A phenylalanine on a helix near the C-terminus of the target lay at the heart of the site, among aliphatic side chains, with a lysine-bearing loop nearby. The target was a DUF4248 domain-containing protein from Bacteroidota, possibly one domain of it, and the binder was an antibody Fv. All structures and binding effects described here were predicted by computation, and none is an experimental finding.

Target: MKRLEMTPKDVVQITAKSERYGREQIKKIKLHYKKQPHQILTIEEYCQYSGLDYQNILIFLNAHR

Starting design: VH: QVQLVQSGSELKKPGASVRISCKASGYTFTSYAINWVRQAPGQGLEWMGWIITYTGKPTYAQAFTGRFVFSLDTSVNTAYLQINSLEAGDTAVYYCARGTRSRILSLLYWGQGTLVTVSS VL: QSALTQPPSASGSPGQSVTISCTGTSSDIGQVDSVSWYQQHPGSAPKLIIYEVSKRPSGVPDRFSGSKSGNTASLTVSGLQAEDEADYYCSSLDLNTLYVFGGGTKLTVL

This is the structural model for those sequences.
């Protein structure tokens, strides 16, 4: 499926942690990739940073729509 | 009330096929994935995968990517597990299970299980 | 061998507390709070008793509690009753394999 952006709610779906945790994680990873405030964090970037399998994360996120 | 009712036990010979049904009631069938879980006699639980009920798209655990086929008939709110080319090692109880709205893998509702015995 | 390690057995006397461990890796319990615990009596389907580490479904008594630290999740059963004698399985999202169960723990009430 064509999911591009990793959102705080997506982090909650993956980790079962809080939405605050999700926002903080996305901010942290965006800083790691030196992103500007208007740029999104992609699911692929989230997976690369976190050591996660991109295809499994897509399967999991798409199953929870 | 949410209910998952499975078909009855099966006695099969090696090489045959079997199809187990899991009929859902008490909720909107296409809103929740159906998971399949195996338990061999005296053994632990083994997740086989799930099927997304609004698309019919299955996902299989690595060990179950061959002879095992998930399918649906949404007109009768039923999920199916077909096992082809049965082997003695397929002898087990097979459960269908459903997650919560927010968690596909928090298996809140379970069928009663279907025993498949593979014996020559 | 299961990806999540549980002791094969545990025991306690009525009224006491028992804790069952579930040790995984950084690809499962270490990274996610999607740990569940299932109770299974002989001849019956498993029953979800804990999800998301520490949450109880409706109807599960509060003497069942869950926690985790690092790569290890724990189920604590306090005020043990005879009916708690069962097999207990942990499970978690696994970021490499999607989902894994522990090998199970047979809890005996003495």
């Amino acid at each position: 499926m064509k999911r591009l952006e990793m959102t705080p709610k997506d982090v909650v779906q993956i980790t079962a942690k809080s939405e605050r945790y999700g926002r903080e994680q996305i901010k942290k990873i965006k800083l790691h990739y030196k992103k500007q405030p208007h740029q999104i964090l992609t699911i692929e970037e989230y997976c690369q940073y976190s050591g996660l399998d991109y295809q499994n994360i897509l399967i999991f996120l798409n199953a929870h729509r | 009330q949410v209910q998952l009712v499975q078909s009855g036990s099966e006695l099969k010979k090696p090489g045959a096929s079997v199809r187990i049904s899991c009929k859902a009631s008490g909720y909107t069938f296409t809103s929740y994935a159906i998971n399949w879980v195996r338990q061999a006699p005296g053994q632990g639980l083994e997740w086989m995968g799930w099927i997304i009920t609004y698309t019919g798209k299955p996902t299989y655990a690595q060990a179950f990517t061959g002879r095992f086929v998930f399918s649906l008939d949404t007109s009768v709110n039923t999920a199916y597990l077909q096992i082809n080319s049965l082997e003695a090692g397929d002898t087990a109880v097979y459960y269908c299970a459903r997650g919560t709205r927010s968690r596909i893998l928090s298996l809140l509702y379970w069928g009663q299980g279907t025993l498949v015995t593979v014996s020559s | 061998q299961s990806a999540l390690t549980q002791p094969p057995s545990a025991s306690g006397s009525p009224g006491q507390s028992v804790t069952i461990s579930c040790t995984g890796t950084s690809s499962d319990i270490g990274q996610v709070d999607s740990v569940s615990w299932y109770q299974q009596h002989p001849g019956s389907a498993p029953k979800l008793i804990i999800y998301e580490v520490s949450k109880r479904p409706s109807g599960v008594p509060d003497r069942f509690s869950g926690s985790k630290s690092g790569n290890t999740a724990s189920l604590t059963v306090s005020g043990l009753q005879a009916e708690d004698e069962a097999d207990y399985y942990c499970s978690s999202l696994d970021l490499n394999t999607l989902y894994v169960f522990g090998g199970g723990t047979k809890l005996t009430v003495l």

Numbering is sequential along each chain. Binder residues are marked heavy or light, and unmarked residues belong to the target. In the starting model, heavy Trp50, heavy Leu105 and light Leu93 surrounded Phe60, while CDR-L1 lay along Thr15, Ala16 and Lys17. Each step mutated the incumbent, the best design up to that point, and was compared with it.

## Step 1: heavy 105 and light 33

Heavy Leu105Asn was combined with light Asp33Leu. The CDR-H3 leucine had packed on Phe60. The CDR-L1 aspartate had lain against Ala16, formed a salt bridge with Lys17 and shared a main-chain hydrogen bond with Thr15. The variant's predicted affinity was lower than the incumbent's, and it was dropped.

No reliable binding mode emerged. Placing a polar amide against an aromatic ring and removing a lysine's charge partner were both plausible costs, but their shares could not be separated.

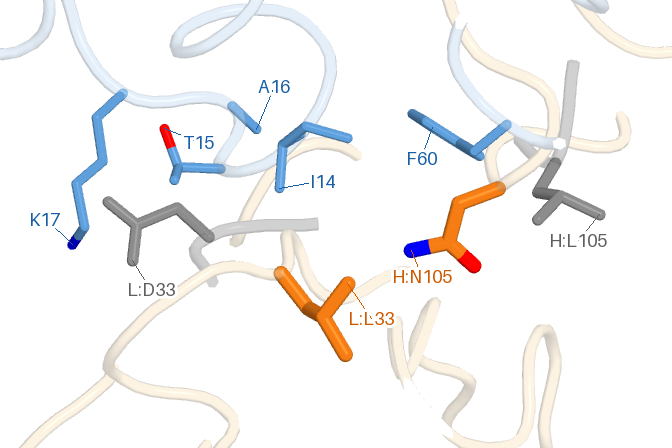
Light Asp33Leu and heavy Leu105Asn are overlaid on the earlier pose, with old side chains in gray, new ones in orange and target residues, including Thr15, Lys17 and Phe60, in blue. The close-ups each come from a single predicted structure, whose polar contacts are dashed; only those that persist from model to model count as bonds in the text.

## Step 2: light 34

Light Ser34Lys replaced a CDR-L1 serine that only grazed Thr15 and Ala16. For predicted binding, the mutation was beneficial, and it was carried forward.

The lysine packed on both residues and hydrogen-bonded to the backbone of Gln13. Its length probably let it reach a main-chain carbonyl that serine could not. Elsewhere, light Val32 gained contact with Ile14, and light Leu95 with Ile14 and Ile57, while heavy Arg103 lost its hold on Val12 and Ala16.

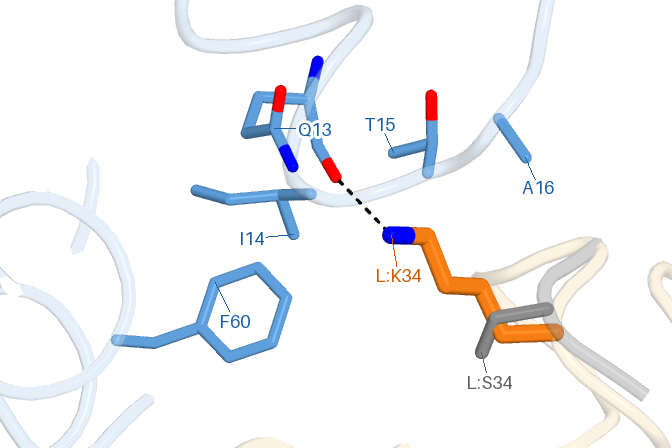
Light Ser34Lys is shown with Gln13, Thr15 and Ala16.

## Step 3: heavy 104

A change was made to CDR-H3: heavy Ile104Pro. The isoleucine had packed on Ala63 and His64 and hydrogen-bonded to His64 through its own backbone. The computed outcome was a steep decline in binding, so the incumbent stayed.

The variant could not be placed with confidence. Proline has no amide hydrogen and restricts the main chain, so it may have disrupted the loop shape that supported this bond.

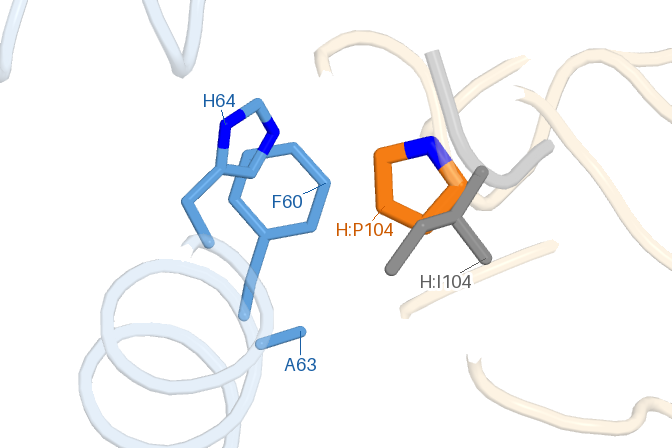
Heavy Ile104Pro is shown with Phe60, Ala63 and His64.

## Step 4: light 34 and 52

Light Lys34Pro was paired with light Glu52Ile. The lysine had bonded to the Gln13 backbone and rested on Thr15 and Ala16, and the CDR-L2 glutamate had touched Ala16. Modelled affinity fell far below the incumbent's, and neither mutation was kept.

The pose became uncertain. Proline could not supply the lysine's hydrogen bond and may have distorted CDR-L1, although the isoleucine could also have contributed.

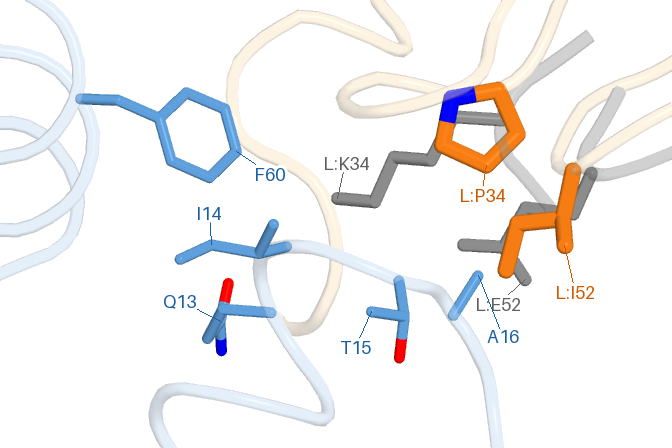
Light Lys34Pro and light Glu52Ile are shown near Gln13, Thr15 and Ala16.

## Step 5: light 96

Light Asn96Asp altered a CDR-L3 residue that hydrogen-bonded to the backbone of Asp53 and, through its own main chain, to Asn56. The mutation was predicted to be highly detrimental to binding and was rejected.

No dependable pose was found. Aspartate is almost the same shape as asparagine, which pointed to chemistry as the cause: it lacks the side-chain hydrogen-bond donor and would bring a negative charge close to Asp53.

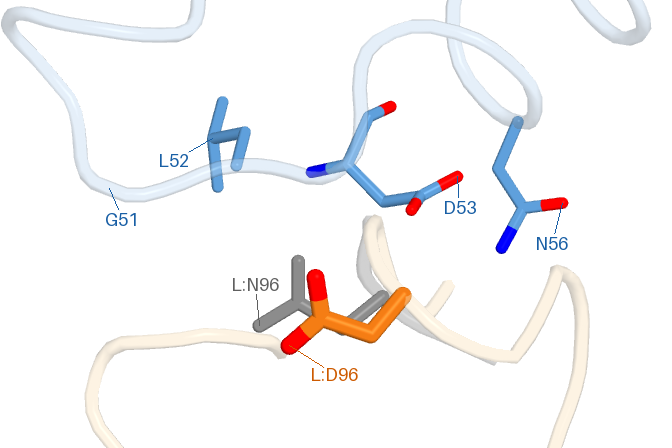
Light Asn96Asp is overlaid on the earlier pose beside Asp53 and Asn56.

## Step 6: heavy 104

Heavy Ile104Met exchanged the isoleucine that packed on Ala63 and His64, and bonded to the latter, for an unbranched hydrophobic residue. The result was a large predicted loss of binding, and isoleucine was retained.

The model did not settle on a binding mode. Hydrophobicity alone seemed insufficient here, perhaps because the stiffer, beta-branched isoleucine helped position the loop.

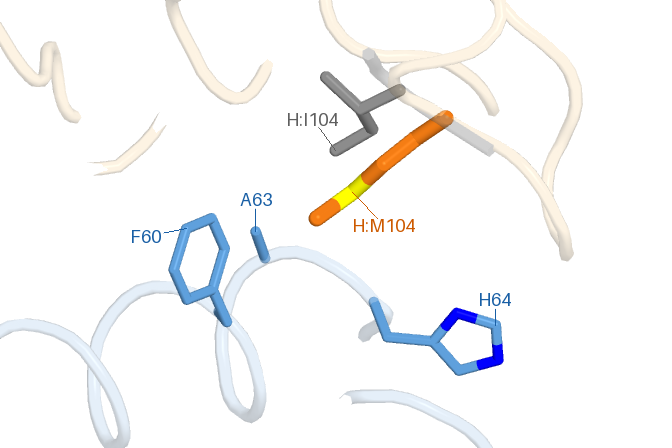
Heavy Ile104Met is shown with Phe60, Ala63 and His64.

## Step 7: light 99

Light Tyr99Phe removed the hydroxyl from a CDR-L3 tyrosine that had no persistent contact with the target. The variant's expected affinity exceeded the incumbent's, and it became the new incumbent.

The phenylalanine made no lasting contact either, so the interface did not explain the gain. An indirect effect on loop packing was possible.

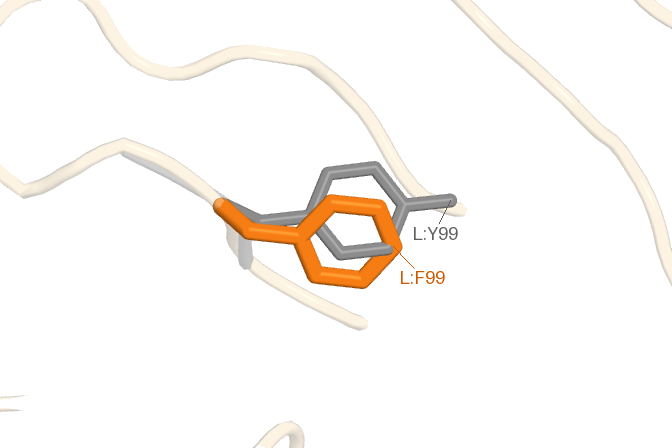
Light Tyr99Phe is shown with no target residue close enough to be drawn.

## Step 8: light 31

Light Gln31Phe replaced a CDR-L1 glutamine that only brushed Thr15, Lys17, Tyr46, Ser50 and Leu52. In the model, the mutation benefited binding, and it was adopted.

The ring packed on Thr15, Ser50 and Leu52. A broad, rigid, nonpolar side chain probably covered this partly hydrophobic patch better than a flexible amide had.

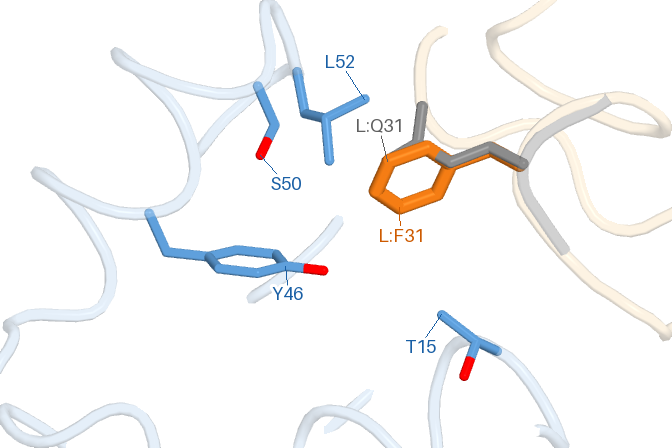
Light Gln31Phe is shown with Thr15, Tyr46, Ser50 and Leu52.

## Step 9: light 95

The binder next received light Leu95Thr, at a CDR-L3 position that packed on Ile14, Leu52 and Ile57. Predicted binding declined sharply, and the incumbent was unchanged.

The variant had no trustworthy pose. With its neighbours unaltered, the shorter, more polar threonine probably left part of this hydrophobic cluster uncovered.

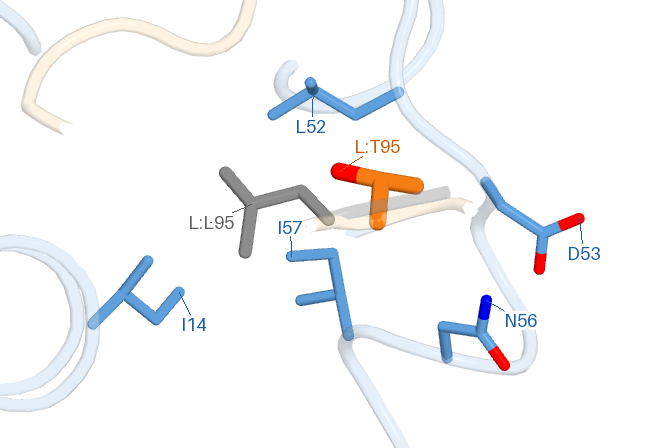
Light Leu95Thr is overlaid on the earlier pose near Ile14, Leu52 and Ile57.

## Step 10: heavy 104 and light 32

Heavy Ile104Ala was made together with light Val32Asp. The isoleucine had packed against and bonded to His64, and the CDR-L1 valine had rested on Ile14 and Thr15. Computed affinity was much lower than the incumbent's, and the pair was discarded.

The complex was not confidently modelled. Alanine removed most of a packing side chain, and aspartate put a charge where valine had met Ile14. Either could have accounted for the loss.

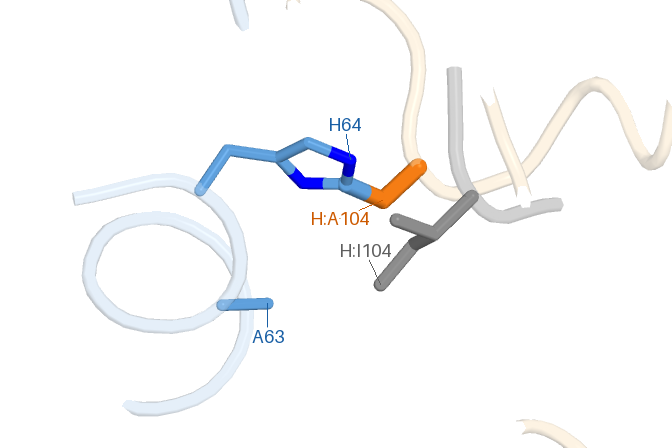
Heavy Ile104Ala is shown with Ala63 and His64.

## Step 11: heavy 104 and light 93

Heavy Ile104Leu, at the His64 contact, was combined with light Leu93Ala, at a CDR-L3 position that packed on Ile14 and Phe60. Together they were strongly detrimental to modelled binding and were not kept.

Heavy Leu104 packed on Ala63 and His64 but lacked the backbone hydrogen bond, and heavy Ser102 lost its main-chain bond to Gln13. Light Ala93 still touched Phe60, but neither it nor light Val32 reached Ile14. New contacts, from heavy Trp50 to Ile59, light Lys34 to the Ile14 backbone and light Leu98 to Phe60, apparently did not compensate. A shifted CDR-H3 and thinner packing on Ile14 may both have mattered.

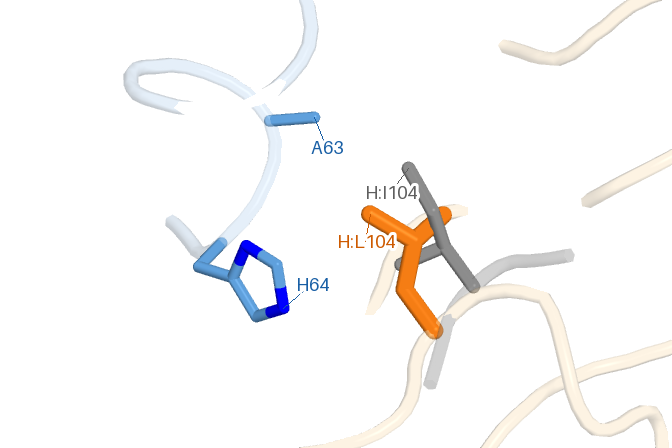
Heavy Ile104Leu is shown with Ala63 and His64.

## Step 12: light 32

A single change, light Val32Phe, enlarged the side chain resting on Ile14 and Thr15. The predicted outcome was a marked decline in binding, so valine stayed.

The phenylalanine touched the same residues and reached no others. The contacts did not explain the loss, though the ring may have been crowded by its existing neighbours.

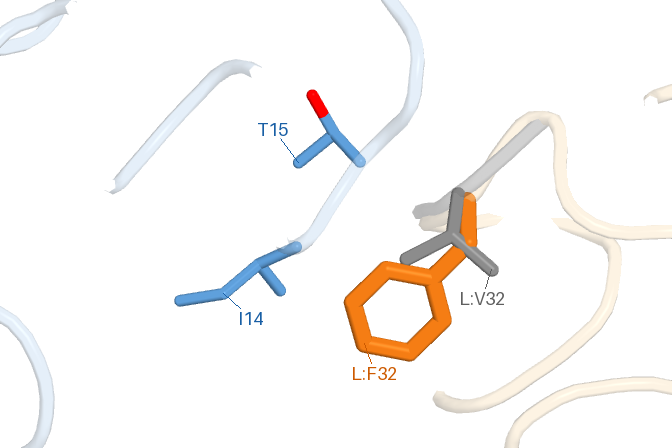
Light Val32Phe is shown with Ile14 and Thr15.

## Step 13: light 32

Light Val32Leu made a smaller enlargement at the same contact with Ile14 and Thr15. Predicted affinity was far lower than the incumbent's, and the variant was set aside.

The leucine kept both partners, but light Leu93 lost contact with Ile14. This suggested that, in these surroundings, extra bulk disturbed the side chains sharing Ile14.

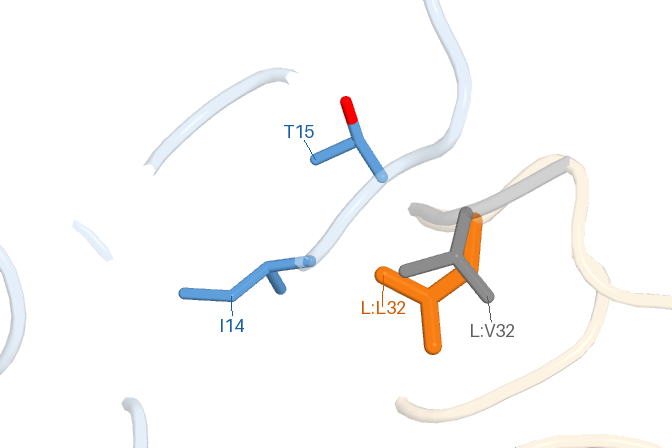
Light Val32Leu is shown with Ile14 and Thr15.

## Step 14: heavy 104

Heavy Ile104Met was tested again at the His64 contact, now with light Phe31 and light Phe99 present. It was severely detrimental to computed binding and was rejected.

This time a pose was obtained. Methionine packed on Ala63 and His64, but the backbone bond to His64 disappeared, as did that from heavy Ser102 to Gln13. The same losses had appeared in step 11, supporting the inference that isoleucine held CDR-H3 in a bonding conformation.

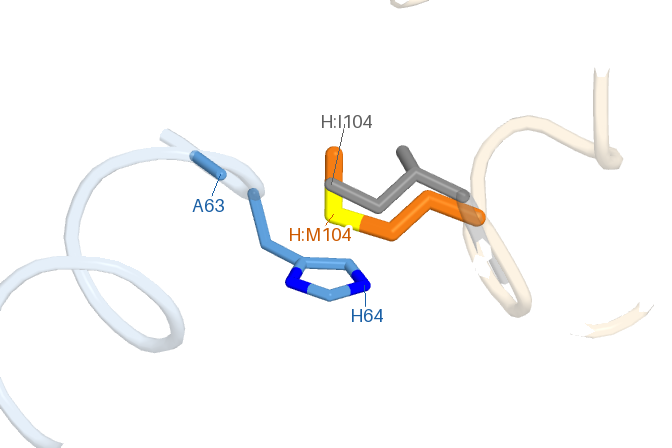
Heavy Ile104Met is shown with Ala63 and His64.

## Step 15: light 33

One change was introduced, light Asp33Val, at the residue that bonded to the Thr15 main chain, touched Ala16 and paired with Lys17. Expected binding dropped steeply, and aspartate was retained.

No convincing pose remained. Valine could not form the salt bridge, and its loss may also have exposed repulsion between Lys17 and the nearby framework residue light Lys68. The result was consistent with step 1, which had also made this position nonpolar.

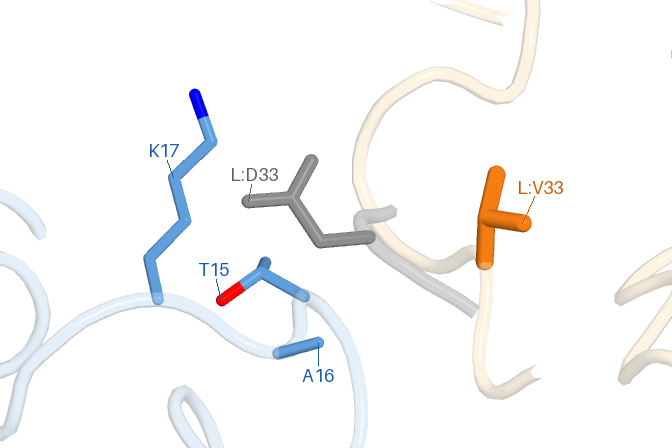
Light Asp33Val is shown with Thr15, Ala16 and Lys17.

## Step 16: light 32 and 95

Light Val32Phe was combined with light Leu95Thr. The valine had packed on Ile14 and Thr15, and the leucine on Ile14, Leu52 and Ile57. The variant's predicted affinity was far higher than the incumbent's, and both mutations were kept.

Light Phe32 now reached Ile57 as well as Ile14 and Thr15. Light Thr95 retained contact with Leu52, hydrogen-bonded to the Asp53 backbone and bonded to Asn56 through its own main chain. Each mutation alone had been strongly unfavorable on this same incumbent, so the gain belonged to the pair. The threonine probably made room for the ring, which in turn covered the surface that the leucine had vacated.

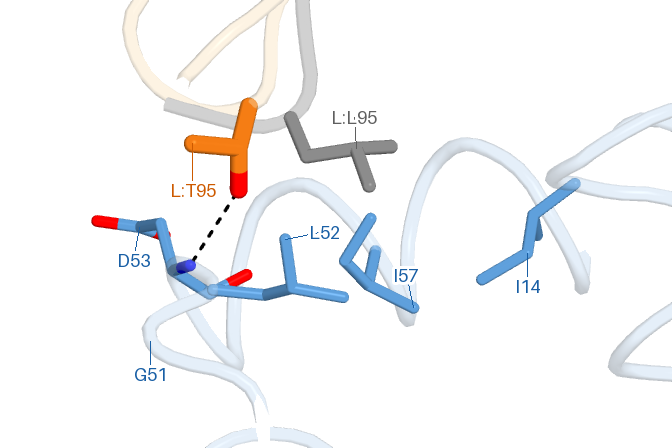
Light Leu95Thr is shown with Ile14, Leu52, Asp53 and Ile57.

## The resulting design

The best design overall came from step 16. It carried light Gln31Phe, Val32Phe, Ser34Lys, Leu95Thr and Tyr99Phe, with the heavy chain unchanged. Its interface was modelled with confidence, and its predicted binding was far better than that of the starting design.

Final design: VH: QVQLVQSGSELKKPGASVRISCKASGYTFTSYAINWVRQAPGQGLEWMGWIITYTGKPTYAQAFTGRFVFSLDTSVNTAYLQINSLEAGDTAVYYCARGTRSRILSLLYWGQGTLVTVSS VL: QSALTQPPSASGSPGQSVTISCTGTSSDIGFFDKVSWYQQHPGSAPKLIIYEVSKRPSGVPDRFSGSKSGNTASLTVSGLQAEDEADYYCSSLDTNTLFVFGGGTKLTVL

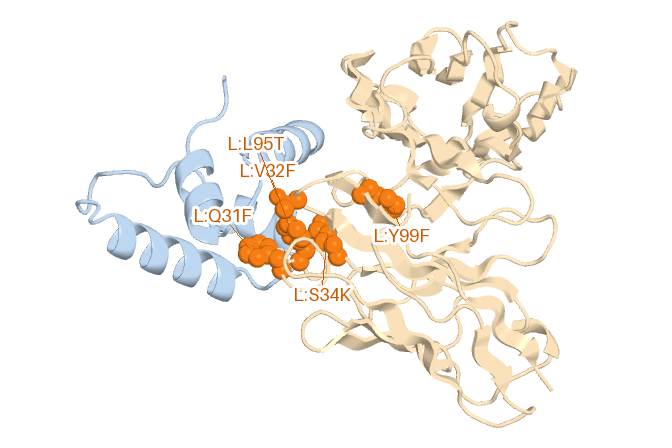
The final complex is shown with the target in pale blue, the binder in pale orange and the side chains that differ from the start as orange spheres.

## What the predictions favored

The predictions favored hydrophobic cover over Ile14, Leu52 and Ile57, with aromatic rings at light 31 and light 32. The latter ring was favored only alongside the small, hydrogen-bonding light Thr95, so these positions were best treated as a unit. Phe60 was covered by heavy Trp50, heavy Leu105 and light Leu93, though none was varied alone. Phenylalanine was preferred to tyrosine at light 99 for reasons that remained unclear.

At the polar edges, the models favored an acid at light 33 facing Lys17, a long hydrogen-bond donor at light 34 reaching the Gln13 backbone, and a neutral amide at light 96 near Asp53 and Asn56. Beside His64, no replacement tried matched isoleucine at heavy 104. The changes to avoid, by these predictions, were a nonpolar residue at light 33, a negative charge at light 96, proline or methionine at heavy 104, and added bulk at light 32 or reduced bulk at light 95 without the matching change at the other.